Target, a Hedgehog/Intein (Hint) domain-containing protein from Paracoccaceae: MTRSIHDSLLTRNTTCSSSIGATTLPIGTIIYTLDGALPVEYLSPGDRIVTRAGVKKLRGVLTNRSGFQLSFDRPEVFYADGAEIRAI

Starting binder, a nanobody: QVQLVETGGGLVQAGGSLRLSCATSGFDFSSSVGGWYRQAPGKERELVASISSNGFTVYADSVKGRFTISRDNAKNTISLEMNSLKPDDTAVYYCNIGSKYSPSGSNWGQGTQVTVSS

Folding the sequences together gives this model.
Amino acid sequence: MTRSIHDSLLTRNTTCSSSIGATTLPIGTIIYTLDGALPVEYLSPGDRIVTRAGVKKLRGVLTNRSGFQLSFDRPEVFYADGAEIRAI
Amino acid sequence: QVQLVETGGGLVQAGGSLRLSCATSGFDFSSSVGGWYRQAPGKERELVASISSNGFTVYADSVKGRFTISRDNAKNTISLEMNSLKPDDTAVYYCNIGSKYSPSGSNWGQGTQVTVSS
Repeated sequence: MTRSIHDSLLTRNTTCSSSIGATTLPIGTIIYTLDGALPVEYLSPGDRIVTRAGVKKLRGVLTNRSGFQLSFDRPEVFYADGAEIRAI
Repeated sequence: QVQLVETGGGLVQAGGSLRLSCATSGFDFSSSVGGWYRQAPGKERELVASISSNGFTVYADSVKGRFTISRDNAKNTISLEMNSLKPDDTAVYYCNIGSKYSPSGSNWGQGTQVTVSS
């Protein structure tokens, strides 16, 4: 049951350039990190996140009314609730 | 109280197989994300395989095709079937469970040693 990395849990596109936009993760979404699978609301900048390109440090966590957006120094593909999610 | 106990590790020759099991208790297992991590001496811990509450799986590239993760919600267990083992698979293997209802990073087992000799 592997999902394609080109689709996210949320497909709402907030940009005009590509088919991949910022993904907002609801509270309680489980993210794979070197410290285990953690709910997204427990993440902090500097946390080590498991991505397809290896372990990457989290640059930031943006909180809005719909949830959380994760940011990295470069676009990364990470894992949310077992699905691959692209961050920009 | 959350409890995780790994079993099934041991010494095996290259090409052999092992099955790891993680018995869990003290939380709502059916909504959890389970996974196996490993750490070899002098190396960073890495994710080996994970399985979501819905049954979606993710595998490290180094183990795809050789390892199979599974879950049994009736027994509250996460298992890792390891086939075609290589010396590079030698590590302590840790079970980890993530749930939105429990503290993060405190849900680790004690680890089980897997040693693959050539």

The site centers on target strand residues Ile30, Tyr32, Ala37 and Pro39 and the Leu34–Gly36 loop. Around them lie the target's helical Tyr42, strand residues Arg48, Val50 and Tyr79, and loop residues Gly28, Asp81 and Gly82. The nanobody meets this surface with its framework and its three binding loops, CDR1 to CDR3.

Numbering is sequential along each chain, not by an antibody scheme. Every substitution is in the binder, and each variant is made from and compared with the running best. All structures and binding effects are computed, not measured.

## Variant 1

Problem: Phe56 in CDR2 grazes target Gly82. Would ordering Phe56 to Ile give a better predicted binder than the starting one?

Solution: Yes, a better predicted binder, and it becomes the running best. Ile56 packs against Gly82. A compact, branched side chain probably fits this exposed backbone more closely than a ring.

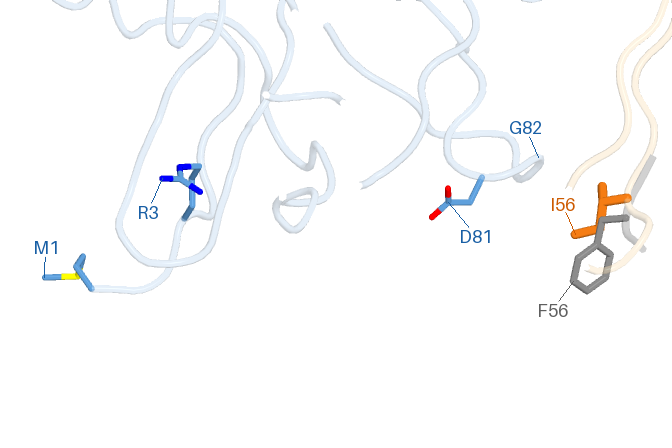
Phe56 to Ile near target Asp81 and Gly82, with the old side chain gray, the new one orange and target residues blue. The close-ups each come from a single predicted structure, whose polar contacts are dashed; the description keeps to bonds found in a majority of the models.

## Variant 2

Problem: In CDR3, Pro103 makes a backbone hydrogen bond to target Tyr42, while Ser104 has no lasting contact. What is the net effect of Pro103 to Lys with Ser104 to Trp?

Solution: A predicted net gain, and both are carried forward. Lys103 lies against Tyr42, and Trp104 finds no steady partner. Binder Lys100 gains target Ile30, while binder Tyr37 and Ser106 lose packing on target Gly36 and Leu38. Lysine's long stem may suit the aromatic ring, but neither substitution can be credited alone.

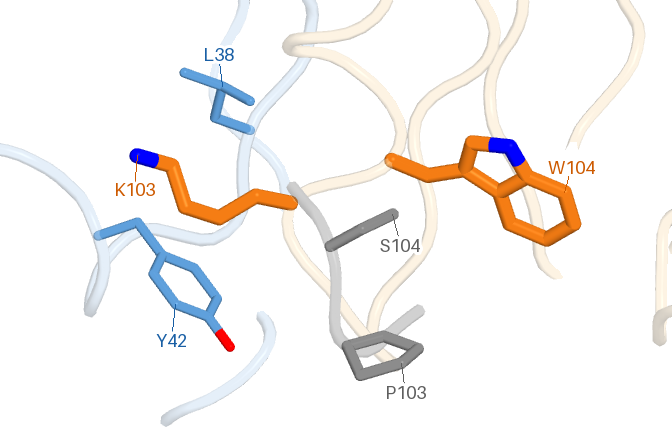
Pro103 to Lys and Ser104 to Trp near target Leu38 and Tyr42, with the old binder laid onto the new pose.

## Variant 3

Problem: In CDR3, Ser102 brushes target Pro39 and Tyr42, and Ser106 brushes target Asp35 and Leu38. Is binding worse or better with Ser102 to Asn and Ser106 to Asp?

Solution: Far worse, by prediction, and no reliable binding arrangement emerges. Asp106 might be repelled by Asp35, though Asn102 could also be responsible.

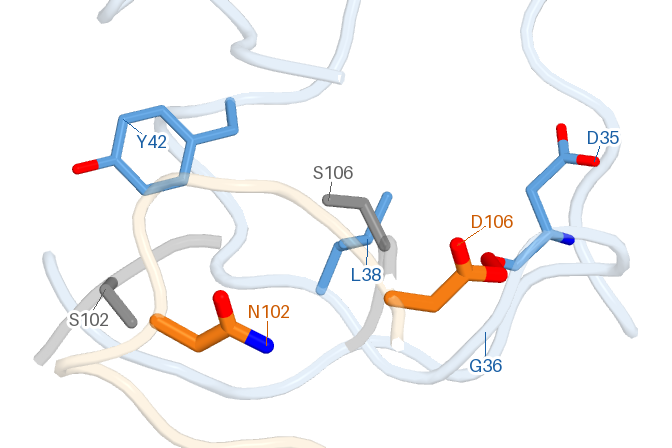
Ser102 to Asn and Ser106 to Asp near target Asp35, Leu38 and Tyr42.

## Variant 4

Problem: Val58 in CDR2 rests on target Tyr32 and Tyr79, and Ser99 in CDR3 skims target Ile30 and Pro39. Up, down or flat: how does Val58 to Gly with Ser99 to Ile affect binding?

Solution: Predicted flat, so the running best stays. Gly58 loses its contacts, binder Ile56 leaves target Gly82, and Ile99 remains peripheral. A new backbone hydrogen bond from binder Gly34 to Tyr32 may compensate.

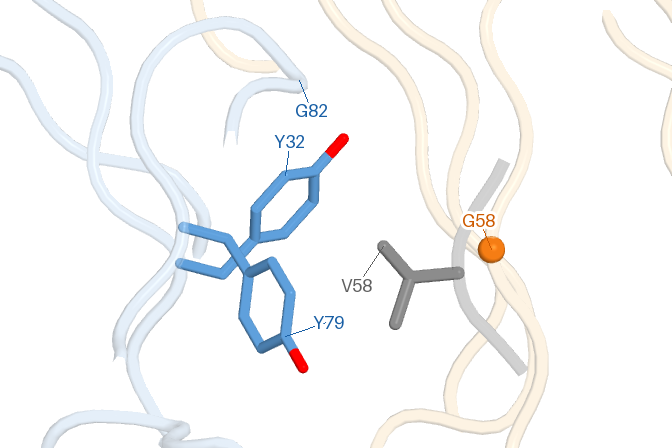
Val58 to Gly beside target Tyr32, Tyr79 and Gly82.

## Variant 5

Problem: Ser50 in CDR2 sits against target Tyr32, and Lys103 against target Tyr42. Would ordering Ser50 to Ile with Lys103 to Trp give a better binder?

Solution: No, a far worse predicted binder. Ile50 still meets Tyr32, while Trp103 trades packing for a backbone hydrogen bond to Tyr42. Binder Val58 loses Tyr32, and binder Lys100 loses target Ile30. Extra bulk at either position may displace its neighbors.

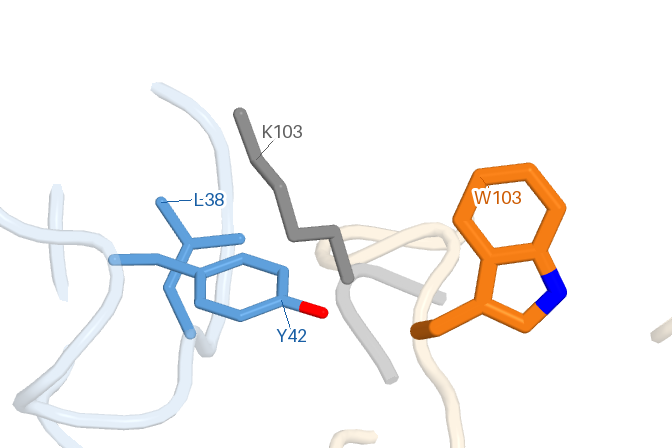
Lys103 to Trp beside target Leu38 and Tyr42.

## Variant 6

Problem: Lys100 in CDR3 lies on target Gly28 and Ile30, and Lys103 on target Tyr42. What is the net effect of Lys100 to Arg with Lys103 to Arg?

Solution: No net effect is predicted, and neither is kept. Arg100 retains Ile30, hydrogen-bonds to the Gly28 backbone and forms a salt bridge with target Asp81. Arg103 retains Tyr42. The new polar bonds may only repay the cost of shedding water.

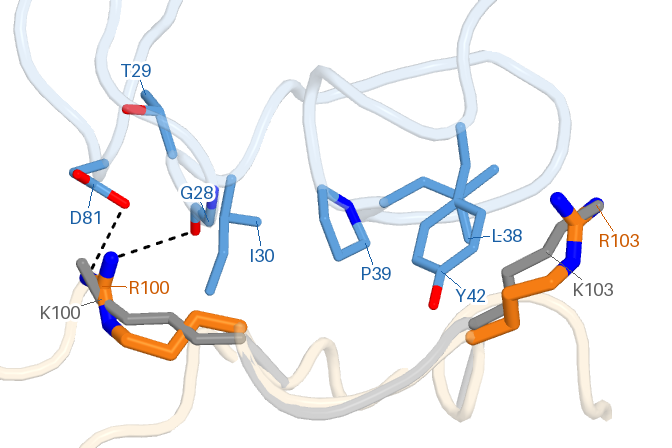
Lys100 to Arg and Lys103 to Arg near target Gly28, Ile30, Tyr42 and Asp81.

## Variant 7

Problem: Ser99 lightly touches target Ile30 and Pro39, as Ser106 does target Asp35 and Leu38. Is binding worse or better with Ser99 to Tyr and Ser106 to Trp?

Solution: Much worse, as modelled. Trp106 packs on Leu38, but Tyr99 holds no steady contact. The contacts do not explain the loss, though large rings may distort CDR3.

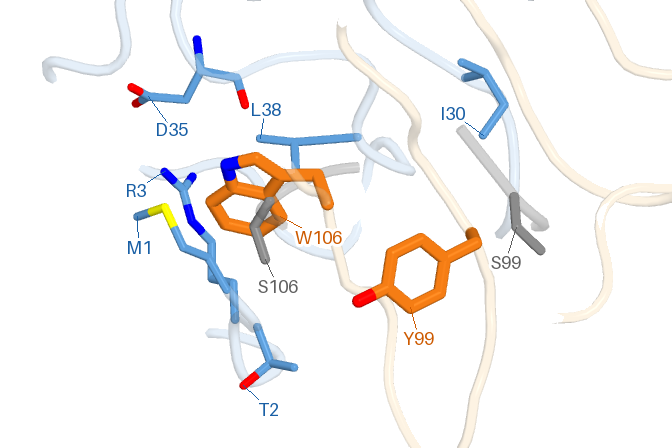
Ser99 to Tyr and Ser106 to Trp near target Ile30, Asp35 and Leu38.

## Variant 8

Problem: Ile56 packs on target Gly82, and Gly98 in CDR3 just reaches target Ile30 and Ala37. Up, down or flat for Ile56 to His with Gly98 to Arg?

Solution: Sharply down in the prediction, with no dependable model of the complex. Arginine may not fit where glycine sat, although His56 could contribute too.

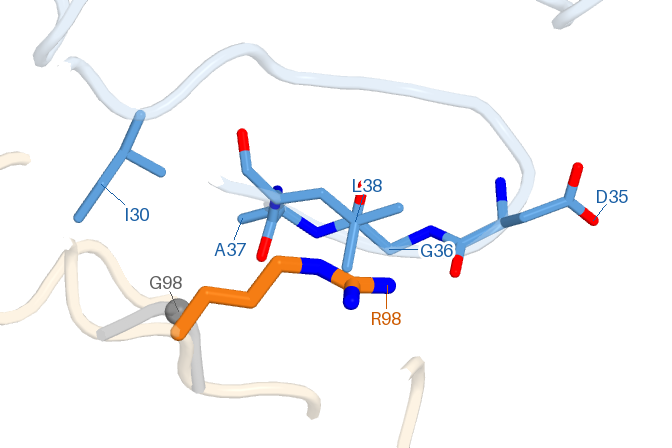
Gly98 to Arg near target Ile30 and Ala37, with the variant laid onto the earlier pose.

## Variant 9

Problem: Ser99 borders target Ile30 and Pro39, and Lys103 leans on target Tyr42. Would ordering Ser99 to Glu with Lys103 to Arg give a better binder?

Solution: No, an equivalent predicted binder, so neither is kept. Both new residues repeat the old contacts. Position 99 seems exposed enough to tolerate a charge.

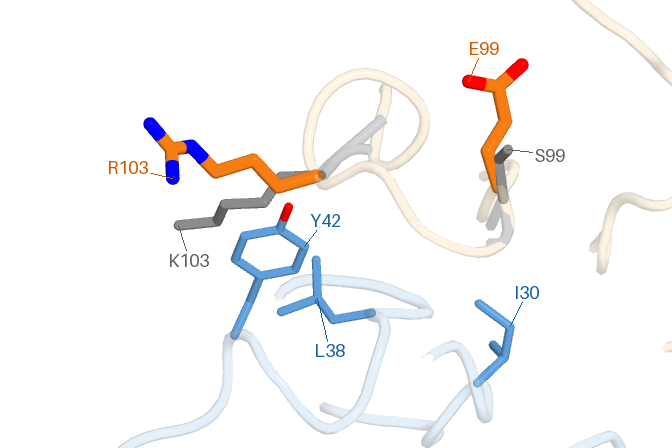
Ser99 to Glu and Lys103 to Arg near target Ile30, Leu38 and Tyr42.

## Variant 10

Problem: Lys103 packs against target Tyr42. What is the net effect of Lys103 to Arg alone?

Solution: No predicted net effect, and lysine stays. Arg103 packs on the same ring, so either long, positive side chain appears to serve. This suggests that its companions in variants 6 and 9 are also roughly neutral there.

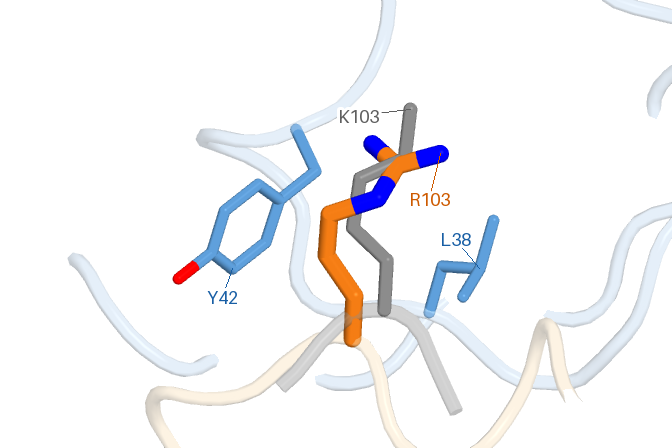
Lys103 to Arg beside target Leu38 and Tyr42.

## Variant 11

Problem: Ile51 in CDR2 grazes target Tyr32. Asn96 in CDR3 packs on target Gly36 and hydrogen-bonds to the backbone of target Ala37. Is binding worse or better with Ile51 to Leu and Asn96 to Gln?

Solution: Predicted to be far worse. Leu51 has no steady contact, yet Gln96 keeps both interactions, and binder Ser106 gains a hydrogen bond to the target Asp35 backbone. The contacts offer little explanation, but glutamine's extra length may strain the fit.

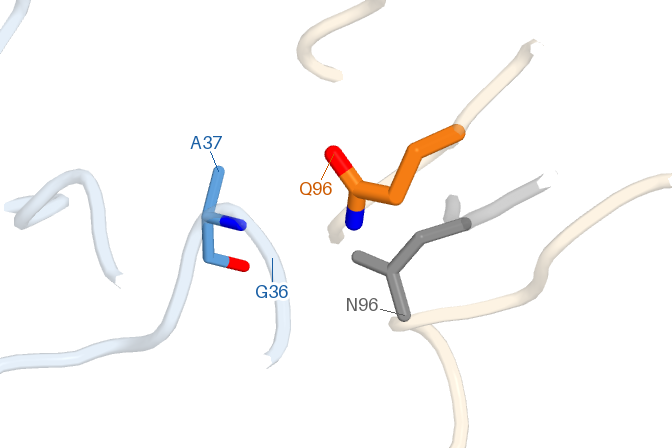
Asn96 to Gln beside target Gly36 and Ala37.

## Variant 12

Problem: Ser50 contacts target Tyr32, and Asn96 holds target Gly36 and Ala37. Up, down or flat for Ser50 to Asp with Asn96 to Gln?

Solution: Steeply down, by prediction. Both keep their partners, while binder Glu44 loses packing on target Leu34. Burying a charge against Tyr32 may be costly, and Gln96, shared with variant 11, is also suspect.

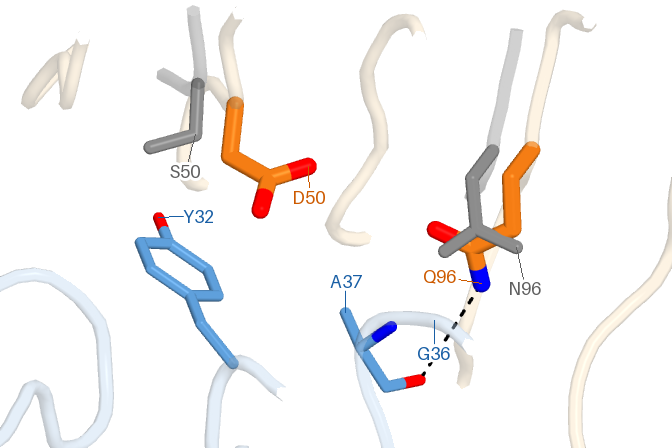
Ser50 to Asp and Asn96 to Gln near target Tyr32, Gly36 and Ala37.

## Variant 13

Problem: Val33 in CDR1 packs on target Ile30 and Tyr32, while Trp104 has no steady partner. Would ordering Val33 to Thr with Trp104 to Tyr give a better binder?

Solution: Yes, a better predicted binder, and the new running best. Binder Thr33 keeps both contacts and adds target Ala37, while Tyr104 stays unengaged. Binder Tyr37 regains target Gly36, and binder Lys100 loses Ile30. Threonine preserves valine's branched shape and adds a hydroxyl that may suit nearby backbone, though Tyr104 could help indirectly.

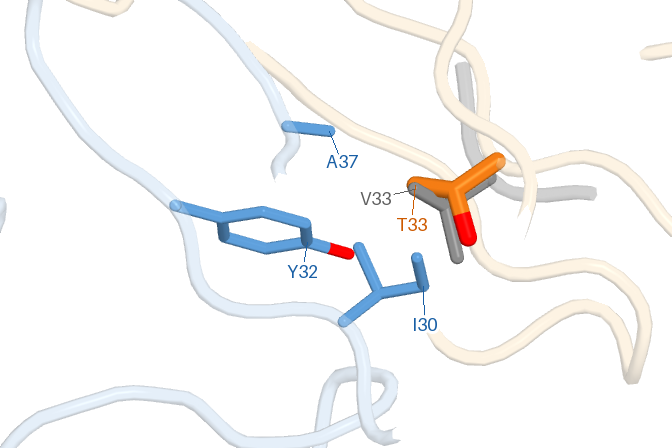
Val33 to Thr among target Ile30, Tyr32 and Ala37.

## Variant 14

Problem: Asn96 hydrogen-bonds to the target backbone at Ala37, and Ser106 now does so at Asp35. Both pack on target Gly36. What is the net effect of Asn96 to Ala with Ser106 to Gly?

Solution: A large predicted net loss, with no trustworthy placement of the binder. Removing both polar side chains probably releases the grip on this stretch of backbone.

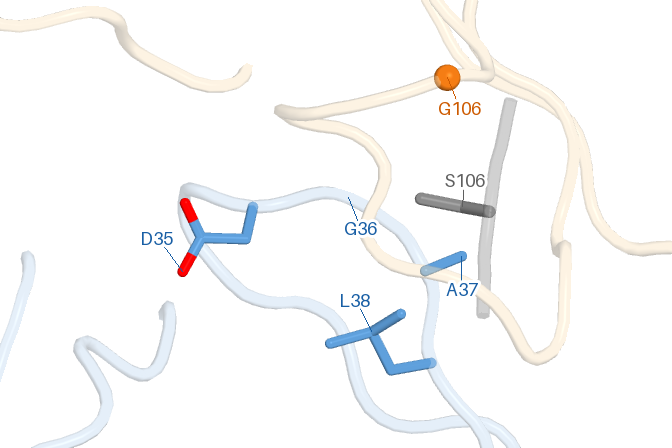
Ser106 to Gly near target Asp35, Gly36 and Ala37, with the variant laid onto the earlier pose.

## Variant 15

Problem: Ser99 skims target Ile30 and Pro39, and Lys100 now packs only on target Gly28. Is binding worse or better with Ser99 to Leu and Lys100 to Arg?

Solution: Better, as computed, and both join the running best. Leu99 remains marginal. Arg100 packs on Gly28 and Ile30, hydrogen-bonds to the Gly28 backbone and pairs with target Asp81. Binder Tyr101 gains target Ile27. Arg100 brings no gain in variant 6, so the benefit may depend on Leu99 or on restoring the Ile30 contact.

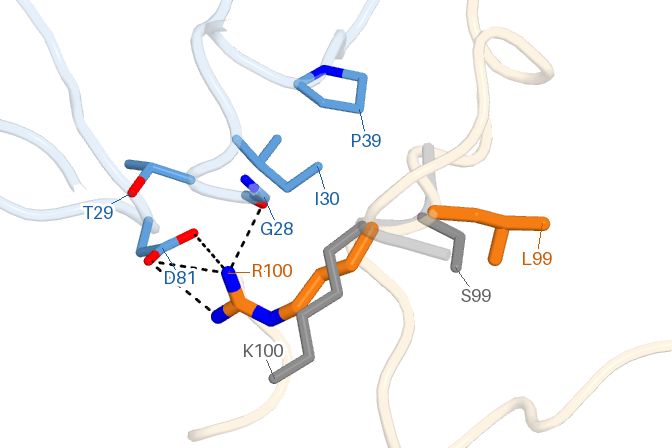
Ser99 to Leu and Lys100 to Arg near target Gly28, Ile30, Pro39 and Asp81.

## Variant 16

Problem: Ser52 in CDR2 brushes target Tyr32, Asp81 and Gly82, and Lys103 rests on target Tyr42. Up, down or flat for Ser52 to Thr with Lys103 to Tyr?

Solution: Far down in the prediction. The binder sits differently, with Thr52 against target Tyr32 and Val50, and Tyr103 without a steady partner. Losing the packing on Tyr42 may help unseat it.

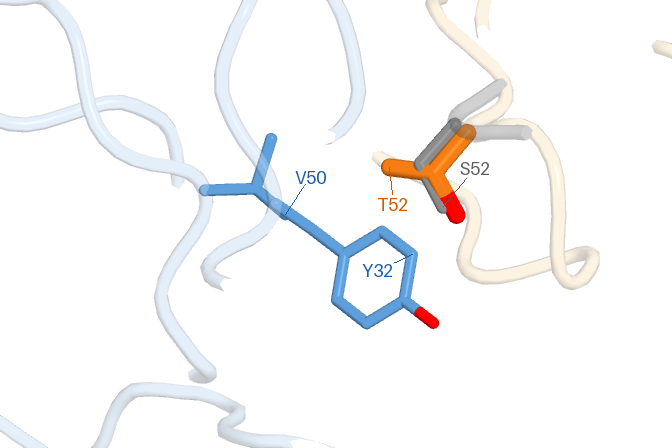
Ser52 to Thr near target Tyr32 and Val50, with the old binder laid onto the new pose.

## Variant 17

Problem: Ser50 packs on and hydrogen-bonds to target Tyr32, and Asn96 grips target Gly36 and Ala37. Would ordering Ser50 to Asp with Asn96 to Leu give a better binder?

Solution: No, a much worse predicted binder, with no convincing docked structure. Leucine's side chain cannot hydrogen-bond, and aspartate again puts a charge beside Tyr32. Either could be responsible.

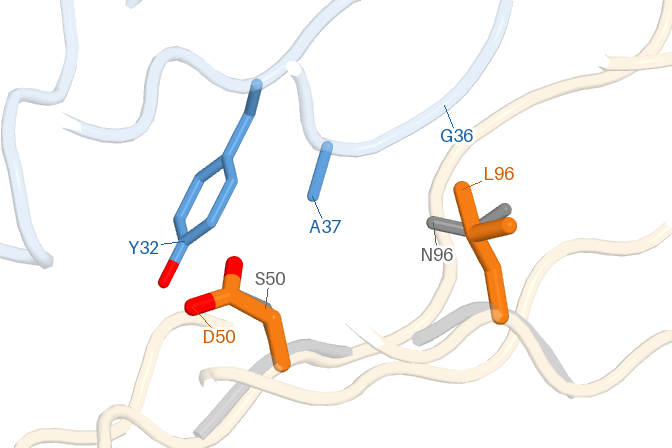
Ser50 to Asp and Asn96 to Leu near target Tyr32, Gly36 and Ala37, with the variant laid onto the earlier pose.

## Variant 18

Problem: Ser52 lies at the edge of target Tyr32, Asp81 and Gly82, and Lys103 packs on target Tyr42. What is the net effect of Ser52 to Thr with Lys103 to Arg?

Solution: No net effect is predicted, so the running best stands. Thr52 keeps serine's light contacts, and Arg103 packs on Tyr42 and hydrogen-bonds to its backbone. Since Thr52 is tolerated here, Tyr103 is the likelier cause of the loss in variant 16.

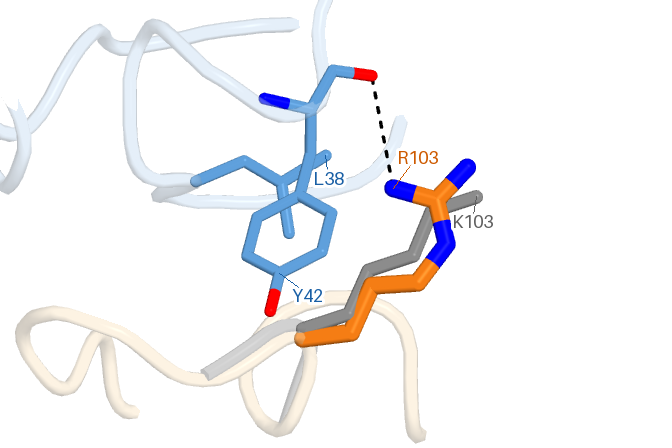
Lys103 to Arg next to target Leu38 and Tyr42.

## Variant 19

Problem: Ser52 grazes target Tyr32, Asp81 and Gly82, while Arg100 engages target Gly28, Ile30 and Asp81. Is binding worse or better with Ser52 to His and Arg100 to Tyr?

Solution: Far worse, by prediction. His52 packs on Ile30 and Asp81 and hydrogen-bonds to the latter, while Tyr100 moves to target Pro39 and Tyr42. Binder Thr33, Asn54 and Val58 gain contacts, but binder Tyr101 loses target Ile27 and Gly28, and binder Tyr37 loses target Leu34. The gains apparently cannot replace the salt bridge and the hold on the Gly28 loop.

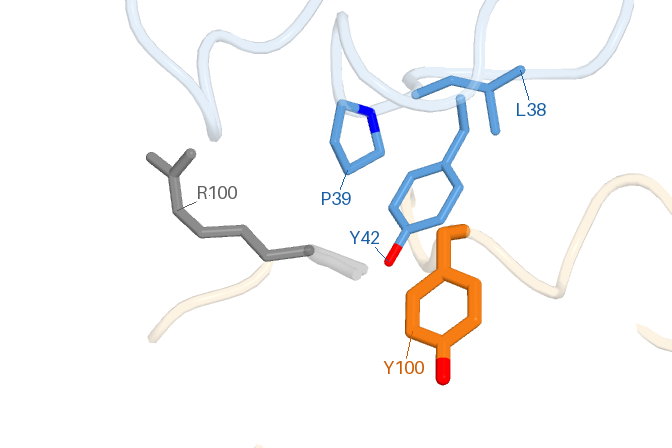
Arg100 to Tyr near target Pro39 and Tyr42, with the old binder laid onto the new pose.

## The overall best

Variant 15 is the overall best, with a confidently modelled interface and far better predicted binding than the start. It carries Val33 to Thr, Phe56 to Ile, Ser99 to Leu, Lys100 to Arg, Pro103 to Lys and Ser104 to Tyr.

Its sequence: QVQLVETGGGLVQAGGSLRLSCATSGFDFSSSTGGWYRQAPGKERELVASISSNGITVYADSVKGRFTISRDNAKNTISLEMNSLKPDDTAVYYCNIGLRYSKYGSNWGQGTQVTVSS

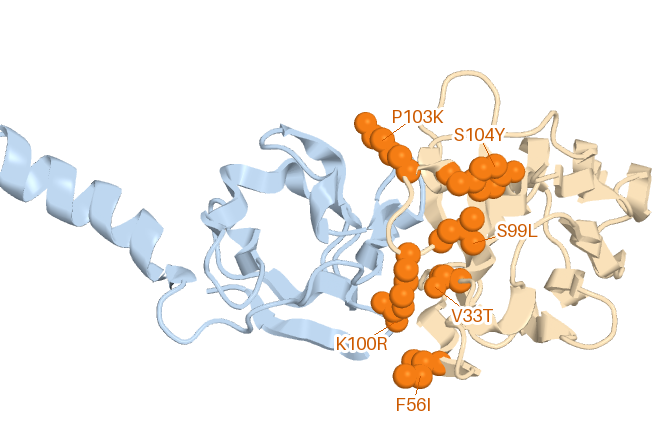
The whole final complex, with the target pale blue, the binder pale orange and side chains that differ from the start as orange spheres.

## What this target wants

At the center, the predictions favor compact side chains: binder Thr33 on target Ile30 and Tyr32, Ser50 bonded to that tyrosine, and Asn96 on the target's Gly36–Ala37 backbone. Branched Ile56 suits target Gly82. In the binder's framework, Tyr37 and Trp108 cover the target's Leu34–Gly36 loop, Leu47 meets target Tyr32 and Val50, and Glu44 pairs with target Arg48, though none of these four is varied.

In CDR3, the predictions favor long, positive side chains: Arg100 reaching target Gly28, Ile30 and Asp81, and Lys or Arg at 103 against target Tyr42. Between them, binder Tyr101 covers target Ile27 and Gly28. Binder position 99 accepts several non-aromatic residues.

The predictions argue against replacing binder Ser50, Asn96 or Ser106, putting Arg at 98, or placing aromatic rings at 52, 99, 100 or 103. Each of these warnings comes from paired substitutions, so the individual blame remains uncertain.